Designing a minibinder against a DUF309 domain protein

A lone tryptophan sits among the charged and hydrophobic side chains of a mostly helical site on the target, a DUF309 domain-containing protein from Alicyclobacillaceae. A 78-residue minibinder meets this site with two helices. All structures and outcomes here are computed predictions, with no measured affinities behind them.

Target sequence: MRSSETHLARRASRHEGILTLDERLLAYLHCYNIRRDYFLCHEYGESLWLDSGRPEALKGLIQAAVCLYHLENGNVRGAYPMWLRAKAYMQSIRPVYEQIDIESLLRDTQRVFDHLPRDLFERVVPEQRIALLQLPIVTLRILDSNLAEQVKTMTLPPLHGDEAEGGDRDDAHHLT

Starting binder sequence: MELSEEERRRLRRRSFLELLGEMMAEVEELKRRARAAGGSESVIRAIDELGDVRFELLMEMSRHGASIREAVEVIYRV

Predicted complex (target, then binder):
């Protein structure tokens, strides 16, 4: 066994050397990059954050996605403050967190907000007005190719243990 | 009933996310008003910390099945 081939074989093994992450973090990345579903990013991120003792890093990632949820729905007034908090929470995990390029996340998300008309930052507008701006799309750079493939191809896990959750404190809020 | 139990849970949780966005905007507006009134840096930081506490409370309440009405009462009713 040659030394270089040995290292590759161990990394390529079905059971050893294959890098993976908590399934809810993979789901967050899938929803962010593949589905572009920032509501689900929040759901998976929140689930992991609460179960992990509320680490600041995950609080930052949650808000980095949720700010885009509000932005695309026209709530710029709420989106930008949330982005500013996300930036603050993510400072300690620069430049890389769990194979996610935090530098590009910080740069690319700030670019989105920098392209907004300044009058929007105090407003909530119809979401069509945001869509017409054709803002840049942020993609999370996943530095490990095996993780990126796992994220791309995964099936989303059930949220909050869909195992027999009859839980029912429904509000009369609008469905979307 | 045209909604499954899962759909109802997602609706409630989506409503919490909407409340979160409104709360964050309000915190920033309050900070802006406090600055305009000559508020010190310690006052601005206290307002910011209130926003952080409310964020965590909303996420906990949402996870545990609280209604939006209960969340609003806890966050805003005094």
């Amino acid at each position: 066994m040659r030394s270089s081939e040995t290292h590759l074989a161990r990394r390529a093994s079905r059971h050893e050397g294959i890098l993976t992450l908590d399934e809810r973090l993979l789901a967050y990345l899938h929803c962010y990059n593949i589905r572009r579903d920032y509501f689900l990013c929040h759901e998976y991120g929140e689930s992991l954050w609460l179960d992990s003792g509320r680490p600041e890093a995950l609080k930052g990632l949650i808000q980095a996605a949720v700010c885009l949820y509000h932005l695309e729905n026209g709530n710029v007034r709420g989106a930008y403050p949330m982005w500013l908090r996300a930036k603050a929470y993510m400072q300690s995990i620069r430049p890389v967190y769990e194979q996610i390029d935090i530098e590009s996340l910080l740069r690319d998300t700030q670019r989105v907000f920098d392209h907004l008309p300044r009058d929007l930052f105090e407003r909530v507008v119809p979401e069509q007005r945001i869509a017409l701006l054709q803002l840049p799309i942020v993609t999370l750079r996943i530095l490990d190719s095996n993780l990126a493939e796992q994220v791309k191809t995964m099936t989303l896990p059930p949220l909050h243990g869909d195992e027999a959750e009859g839980g029912d404190r429904d509000d009369a809020h609008h469905l979307t | 009933m045209e909604l499954s139990e899962e759909e109802r849970r997602r609706l409630r949780r989506r409503s919490f996310l909407e409340l979160l966005g409104e709360m964050m905007a309000e915190v920033e507006e309050l900070k802006r008003r406090a600055r305009a009134a000559g508020g010190s840096e310690s006052v601005i930081r206290a307002i910011d910390e209130l926003g952080d506490v409310r964020f965590e409370l909303l996420m906990e309440m949402s996870r545990h099945g609280a209604s939006i009405r209960e969340a609003v009462e806890v966050i805003y009713r005094v």

Every substitution is in the binder. Each variant is made from, and compared with, the current lead, which is initially the starting design.

1. What does Arg12Lys/Leu17Arg do? On the first helix, Arg12 has no stable contact, while Leu17 nestles against target Phe39, His42, Val66 and Tyr69 and makes a backbone hydrogen bond to His70. The variant ranks far worse, and no reliable complex emerges. Forcing a charge into a largely hydrophobic pocket is the likelier cause, though the substitutions are not separated.

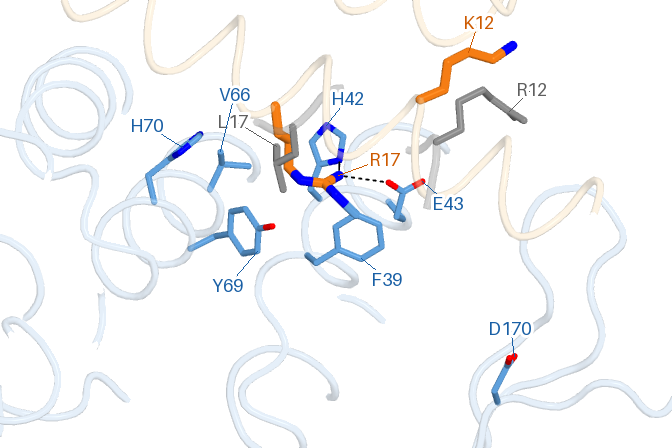
Leu17Arg/Arg12Lys near target Phe39, His42, Val66 and Tyr69, with old side chains gray, new ones orange and target residues blue. Dashes in these pictures mark polar contacts in a single prediction; the description keeps to bonds found in a majority of the models.

2. How does Leu20Ile/Phe55Asn fare? Leu20 rests on target Met82, and Phe55, on the second helix, lies against target Lys59 and Gln63. Predicted binding is weaker. Ile20 keeps its partner, but Asn55 only grazes target Gln63 and Met82, and some polar links elsewhere disappear. Losing the broad aromatic surface probably matters more than reshaping the leucine.

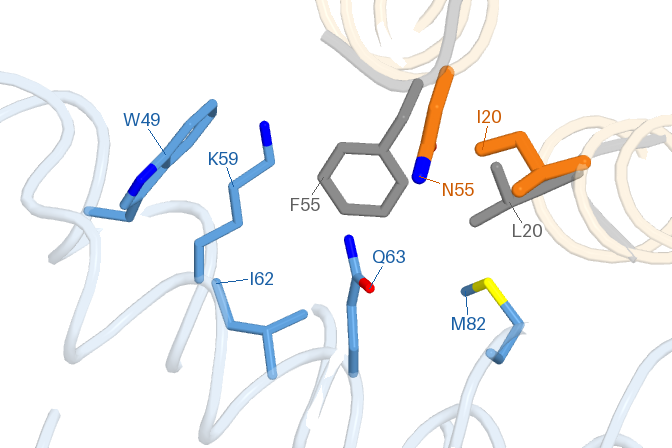
Phe55Asn/Leu20Ile with target Trp49, Lys59, Gln63 and Met82.

3. What follows from Ala25Arg/Glu60Tyr? Ala25 sits against target Arg77, while Glu60 touches target Leu50 and forms a salt bridge with target Arg54. The calculation strongly disfavors the pair, and the binder shifts. Arg25 brings its positive charge close to target Arg77, and Tyr60 retains only the Leu50 contact. Repulsion is a plausible cause, but the bulky tyrosine may contribute.

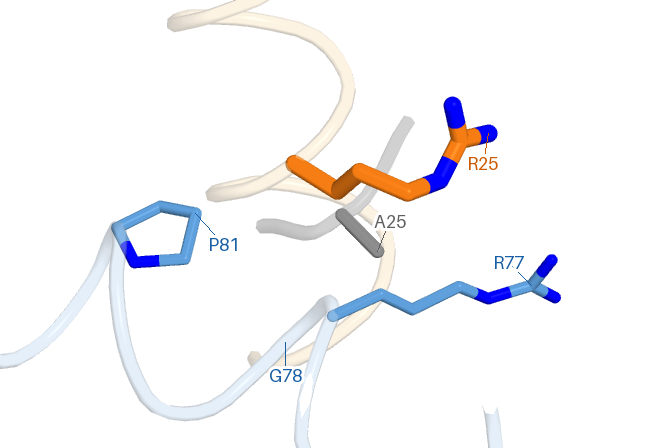
Ala25Arg with target Arg77, Gly78 and Pro81.

4. What about Glu22Ala/Arg63Tyr? Glu22 brushes target Asn75, and Arg63 lies on target Leu50 while pairing with Asp51. The ranking is about the same. Ala22 remains peripheral. Tyr63 gives up the salt bridge but contacts target Glu46, Ser47, Leu50 and His160, with a backbone hydrogen bond to Glu46. These contacts may compensate, or the bridge may be worth little.

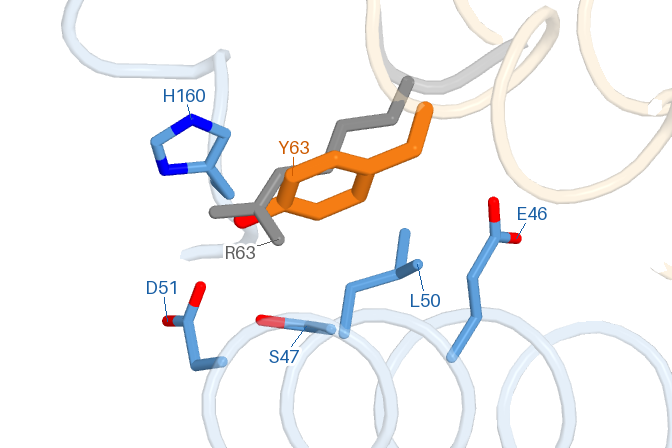
Arg63Tyr with target Glu46, Ser47, Leu50, Asp51 and His160.

5. How does Glu5Pro/Glu60Ile compare? Glu5, near the start of the first helix, skims target Glu165 and Gly167, while Glu60 meets target Leu50 and Arg54. This variant is predicted to bind more tightly and becomes the current lead. Pro5 has no lasting contact, Ile60 leans on target Arg54 without a salt bridge, and binder Phe55 gains target Trp49. Isoleucine may suit the arginine's hydrocarbon stem, and removing Glu5 may ease repulsion from the target's acidic tail. Neither can be credited alone.

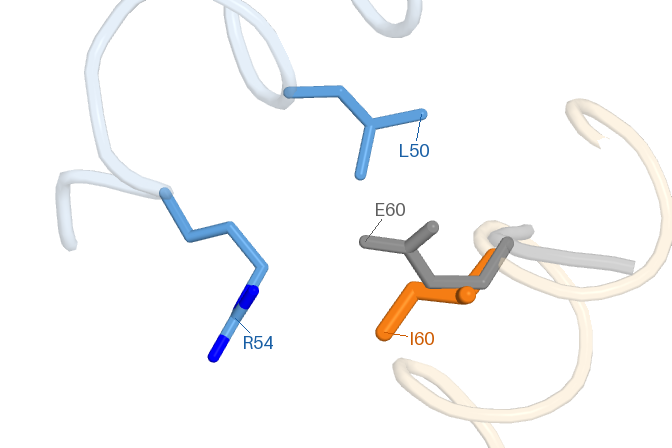
Glu60Ile with target Leu50 and Arg54.

6. What happens with Arg14Ala/Asp52Ser? Arg14 lies against target Phe39, and Asp52 forms a salt bridge with target Arg85 and a hydrogen bond with Tyr89. Predicted binding is essentially unchanged. Ala14 makes only light contact, but binder Arg10 moves onto target Phe39, and Ser52 hydrogen-bonds to target Lys59 and Tyr89. These replacements may cover the losses, which include binder Glu18's hydrogen bond to target Tyr69.

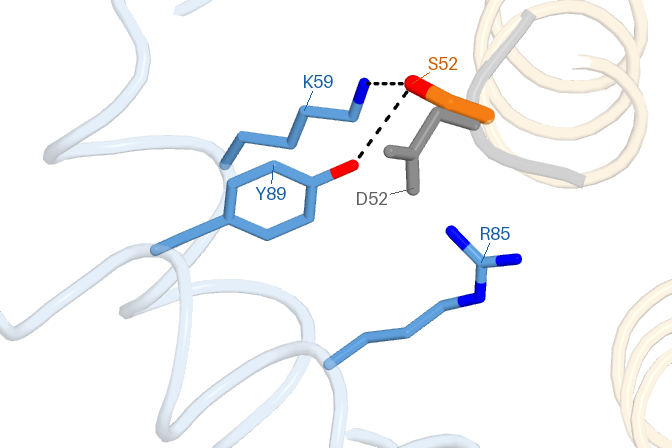
Asp52Ser with target Lys59, Arg85 and Tyr89.

7. Where does Val27Ile/Ser62Asp land? Val27 just reaches target Arg85, and Ser62 just reaches target Glu46 and Asp162. The variant ranks level with the current lead. Ile27 stays marginal, while Asp62 sits near the like charges of target Glu43 and Glu46. At the interface's edge, solvent may soften that repulsion.

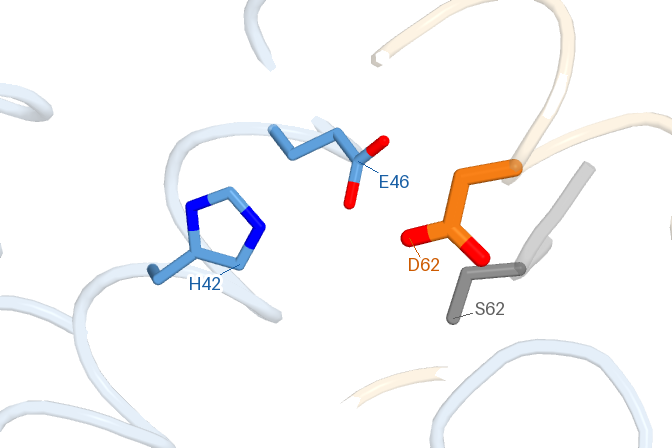
Ser62Asp with target His42 and Glu46.

8. What comes of Leu17Ile/Glu22Thr? Leu17 occupies the pocket around target Phe39, Val66 and Tyr69, and Glu22 grazes target Asn75. The calculation has no clear preference. Ile17 loses target Val66 but keeps Phe39, His42, Tyr69 and the backbone bond to His70, while Thr22 stays peripheral. The pocket appears to accept another hydrophobic side chain of the same size.

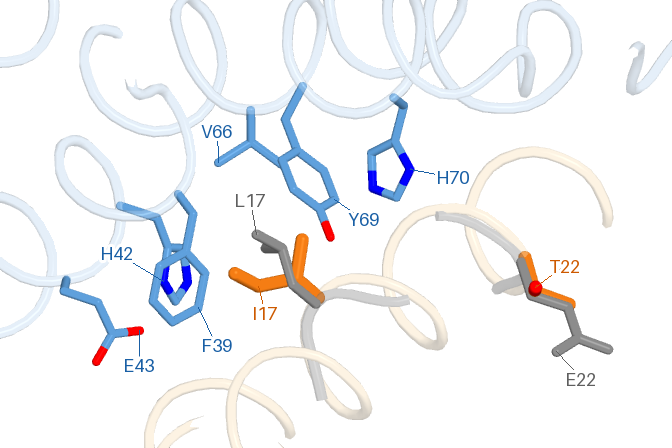
Leu17Ile/Glu22Thr with target Phe39, His42, Val66, Tyr69 and His70.

9. How does Met24Asp/Gly65Lys perform? Met24 lies across target Met82 and Arg85, whereas Gly65, in a loop, has no regular partner. Binding is predicted to be much weaker. Lys65 finds no partner either. Asp24 touches target Pro81 and Met82 and bridges to Arg85, which loses its bridge to binder Asp52. Trading hydrophobic contact for a partly buried charge may be costly, although replacing a flexible glycine could also strain the loop.

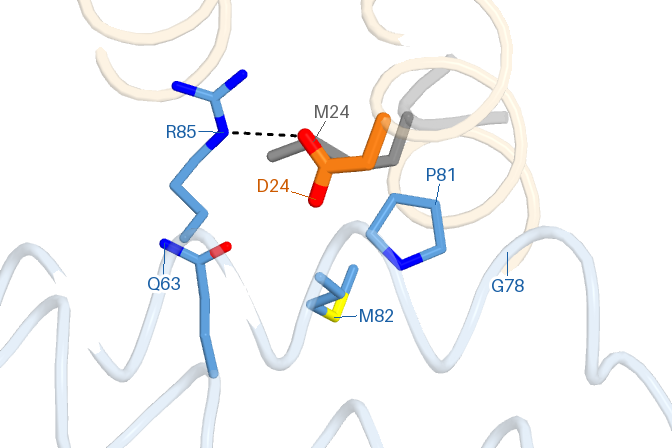
Met24Asp with target Pro81, Met82 and Arg85.

10. What is the effect of Leu17Ser/Asp52Leu? Leu17 fills the pocket beside target Phe39 and Tyr69, and Asp52 bonds to target Arg85 and Tyr89. The pair is heavily disfavored, and the calculation cannot place the binder with confidence. Serine is probably too small and polar for the pocket, consistent with the results for arginine and isoleucine. Leu52 may add to the damage, since its side chain cannot hydrogen-bond as aspartate and serine do.

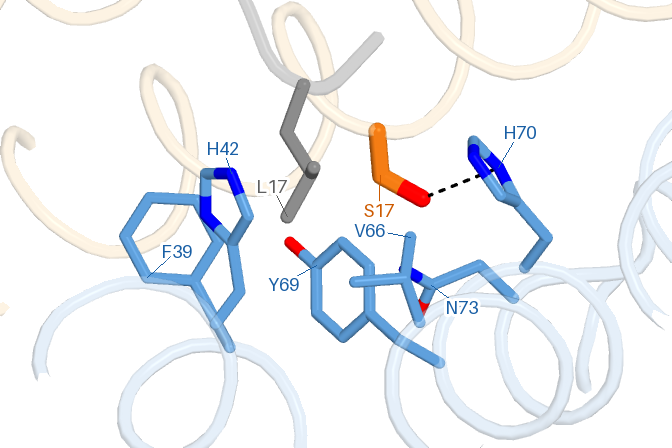
Leu17Ser with target Phe39, His42, Val66, Tyr69 and His70.

11. What does Arg9Glu/Arg63Lys bring? Arg9 has no persistent contact in the current lead, and Arg63 meets target Leu50 and Asp51. The ranking hardly moves. Glu9 remains free, and Lys63 reproduces both the Leu50 contact and the Asp51 salt bridge, as one might expect of another long, positive side chain.

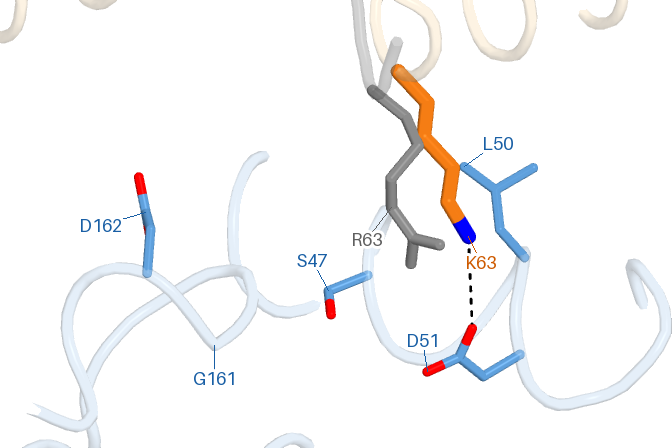
Arg63Lys with target Ser47, Leu50 and Asp51.

12. How does Ser4Thr/Glu28Tyr turn out? Ser4, in the opening loop, does not engage the target, while Glu28 touches target Pro81. The variant ranks better and takes over as the current lead. Thr4 stays unengaged, but Tyr28 spreads across target Tyr80, Pro81 and Leu84. Binder Met24 also gains target Pro81, and binder Arg32 pairs with target Glu122. An aromatic ring covering this hydrophobic patch is the likely explanation, though it is not tested alone.

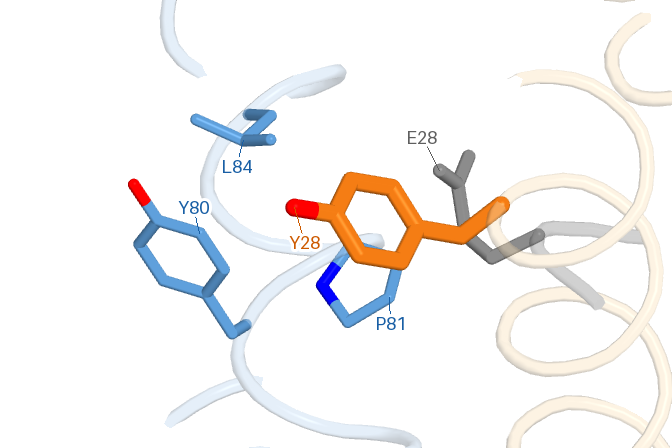
Glu28Tyr with target Tyr80, Pro81 and Leu84.

13. What does Glu18Asp/Glu22Ala change? Glu18 hydrogen-bonds to target Tyr69, and Glu22 now has no consistent contact. The result ranks far worse. Asp18 keeps the bond and Ala22 brushes target Asn75, but the binder shifts, losing the contact of its Leu20 with target Met82 and the bridge from its Arg32 to target Glu122. Because Glu22Ala was tolerated in variant 4, suspicion falls on aspartate, whose shorter reach may pull the helix out of place.

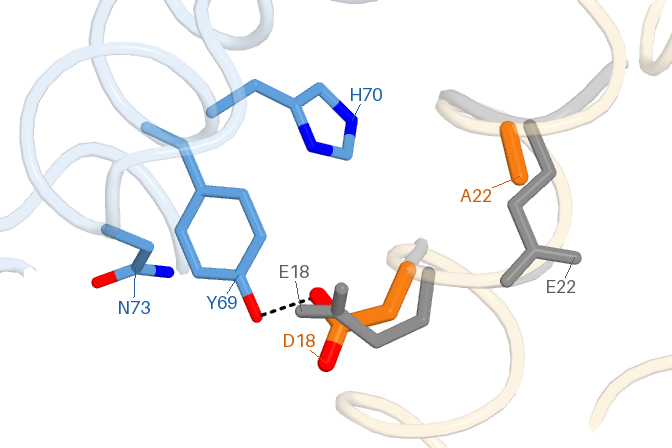
Glu18Asp/Glu22Ala with target Tyr69, His70 and Asn73.

14. What becomes of Phe16Ile/Met24Leu? Phe16 has no stable target contact, while Met24 spans target Pro81, Met82 and Arg85. The variant is predicted to bind far more weakly, in a shifted position. Ile16 remains out of contact, and Leu24 loses target Pro81. Branched leucine may fit less well than flexible methionine, or Phe16 may support the binder's own fold. The contacts do not settle which.

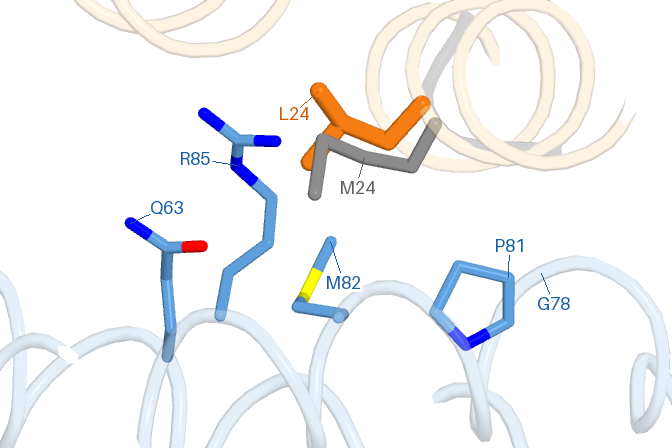
Met24Leu with target Pro81, Met82 and Arg85.

15. Does Arg8Glu/Arg54Lys make a difference? Arg8 lightly touches target Glu165, and the binder's Arg54 has no regular partner. The two designs rank about equally. Neither new side chain engages the target, which probably explains the tolerance. The bridge from binder Arg32 to target Glu122 disappears without evident cost.

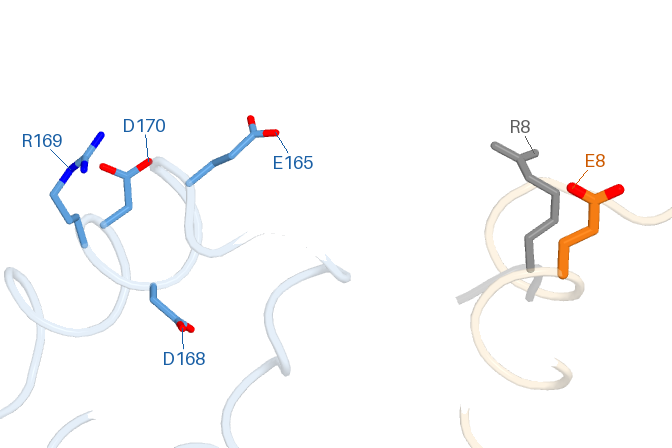
Arg8Glu with target Glu165, Asp168, Arg169 and Asp170.

16. How does Phe16Ile/Glu18Asp compare? Phe16 stays clear of the target, and Glu18 bonds to target Tyr69. The calculation disfavors this combination by a wide margin. Ile16 makes no contact and Asp18 retains the bond, yet the binder moves. Its Arg13 loses target Phe39 and Glu46, and its Leu20 loses target Met82. Both substitutions appear in earlier poorly ranked variants, so either or both may disturb the seating of the first helix.

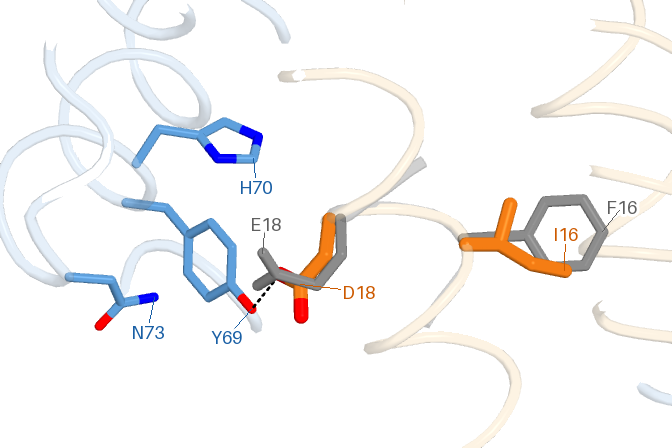
Glu18Asp/Phe16Ile with target Tyr69, His70 and Asn73.

17. What results from Arg63Ala/Ser67Thr? Arg63 contacts target Leu50 and Asp51, and Ser67 sits in a loop without a target partner. Predicted binding stays about the same. Ala63 only skims target Glu46, Leu50 and the tail, Thr67 stays free, and binder Ile60 gains target Trp49. With tyrosine, lysine and alanine all tolerated at position 63, its salt bridge seems dispensable.

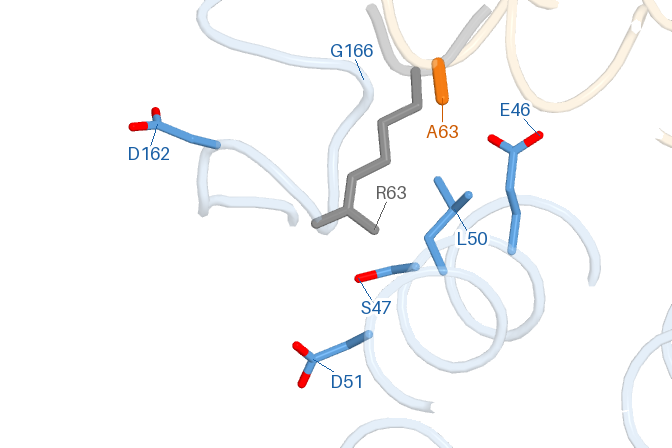
Arg63Ala with target Glu46, Leu50 and Asp51.

The best design overall is variant 12, carrying Ser4Thr/Glu5Pro/Glu28Tyr/Glu60Ile. It ranks far better than the starting design, and its interface is predicted with confidence.

Final binder sequence: MELTPEERRRLRRRSFLELLGEMMAEVYELKRRARAAGGSESVIRAIDELGDVRFELLMIMSRHGASIREAVEVIYRV

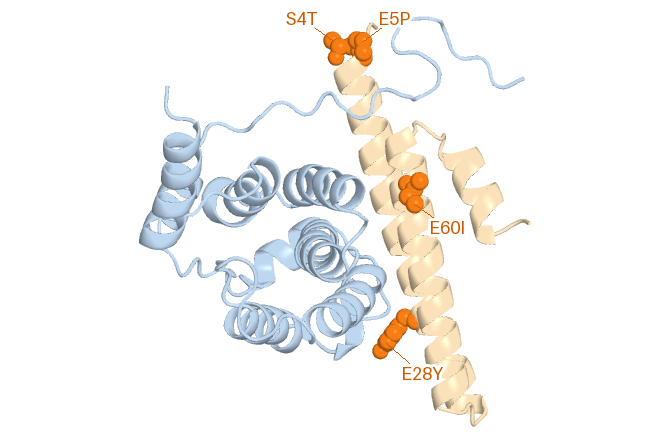
The whole final complex, with the target pale blue, the binder pale orange and side chains that differ from the start as orange spheres.

What does this target want from a binder? Since substitutions come in pairs, each position's role is inferred. On the first helix, the predictions favor leucine or isoleucine at 17 for the pocket around target Phe39 and Tyr69, methionine at 24 against target Met82 and Arg85, and tyrosine at 28 over target Tyr80, Pro81 and Leu84. On the second, they favor phenylalanine at 55 against target Lys59 and Gln63, isoleucine at 60 against target Arg54, and a small hydrogen-bonding residue at 52 for target Tyr89. Binder Arg13, Asp48, Glu56 and Met59 also carry the modelled interface, the first three through salt bridges and Met59 against target Trp49, but none is varied.

The predictions argue against charged or small polar side chains at binder positions 17 and 24, asparagine at 55, and a positive charge at 25 facing target Arg77. Phe16, Glu18 and Met24 are best kept, since even mild replacements accompany large predicted losses. Binder positions 8, 9, 22, 27, 62 and 63 allow more freedom. Overall, the calculation favors well-fitted hydrophobic contact more consistently than any single salt bridge.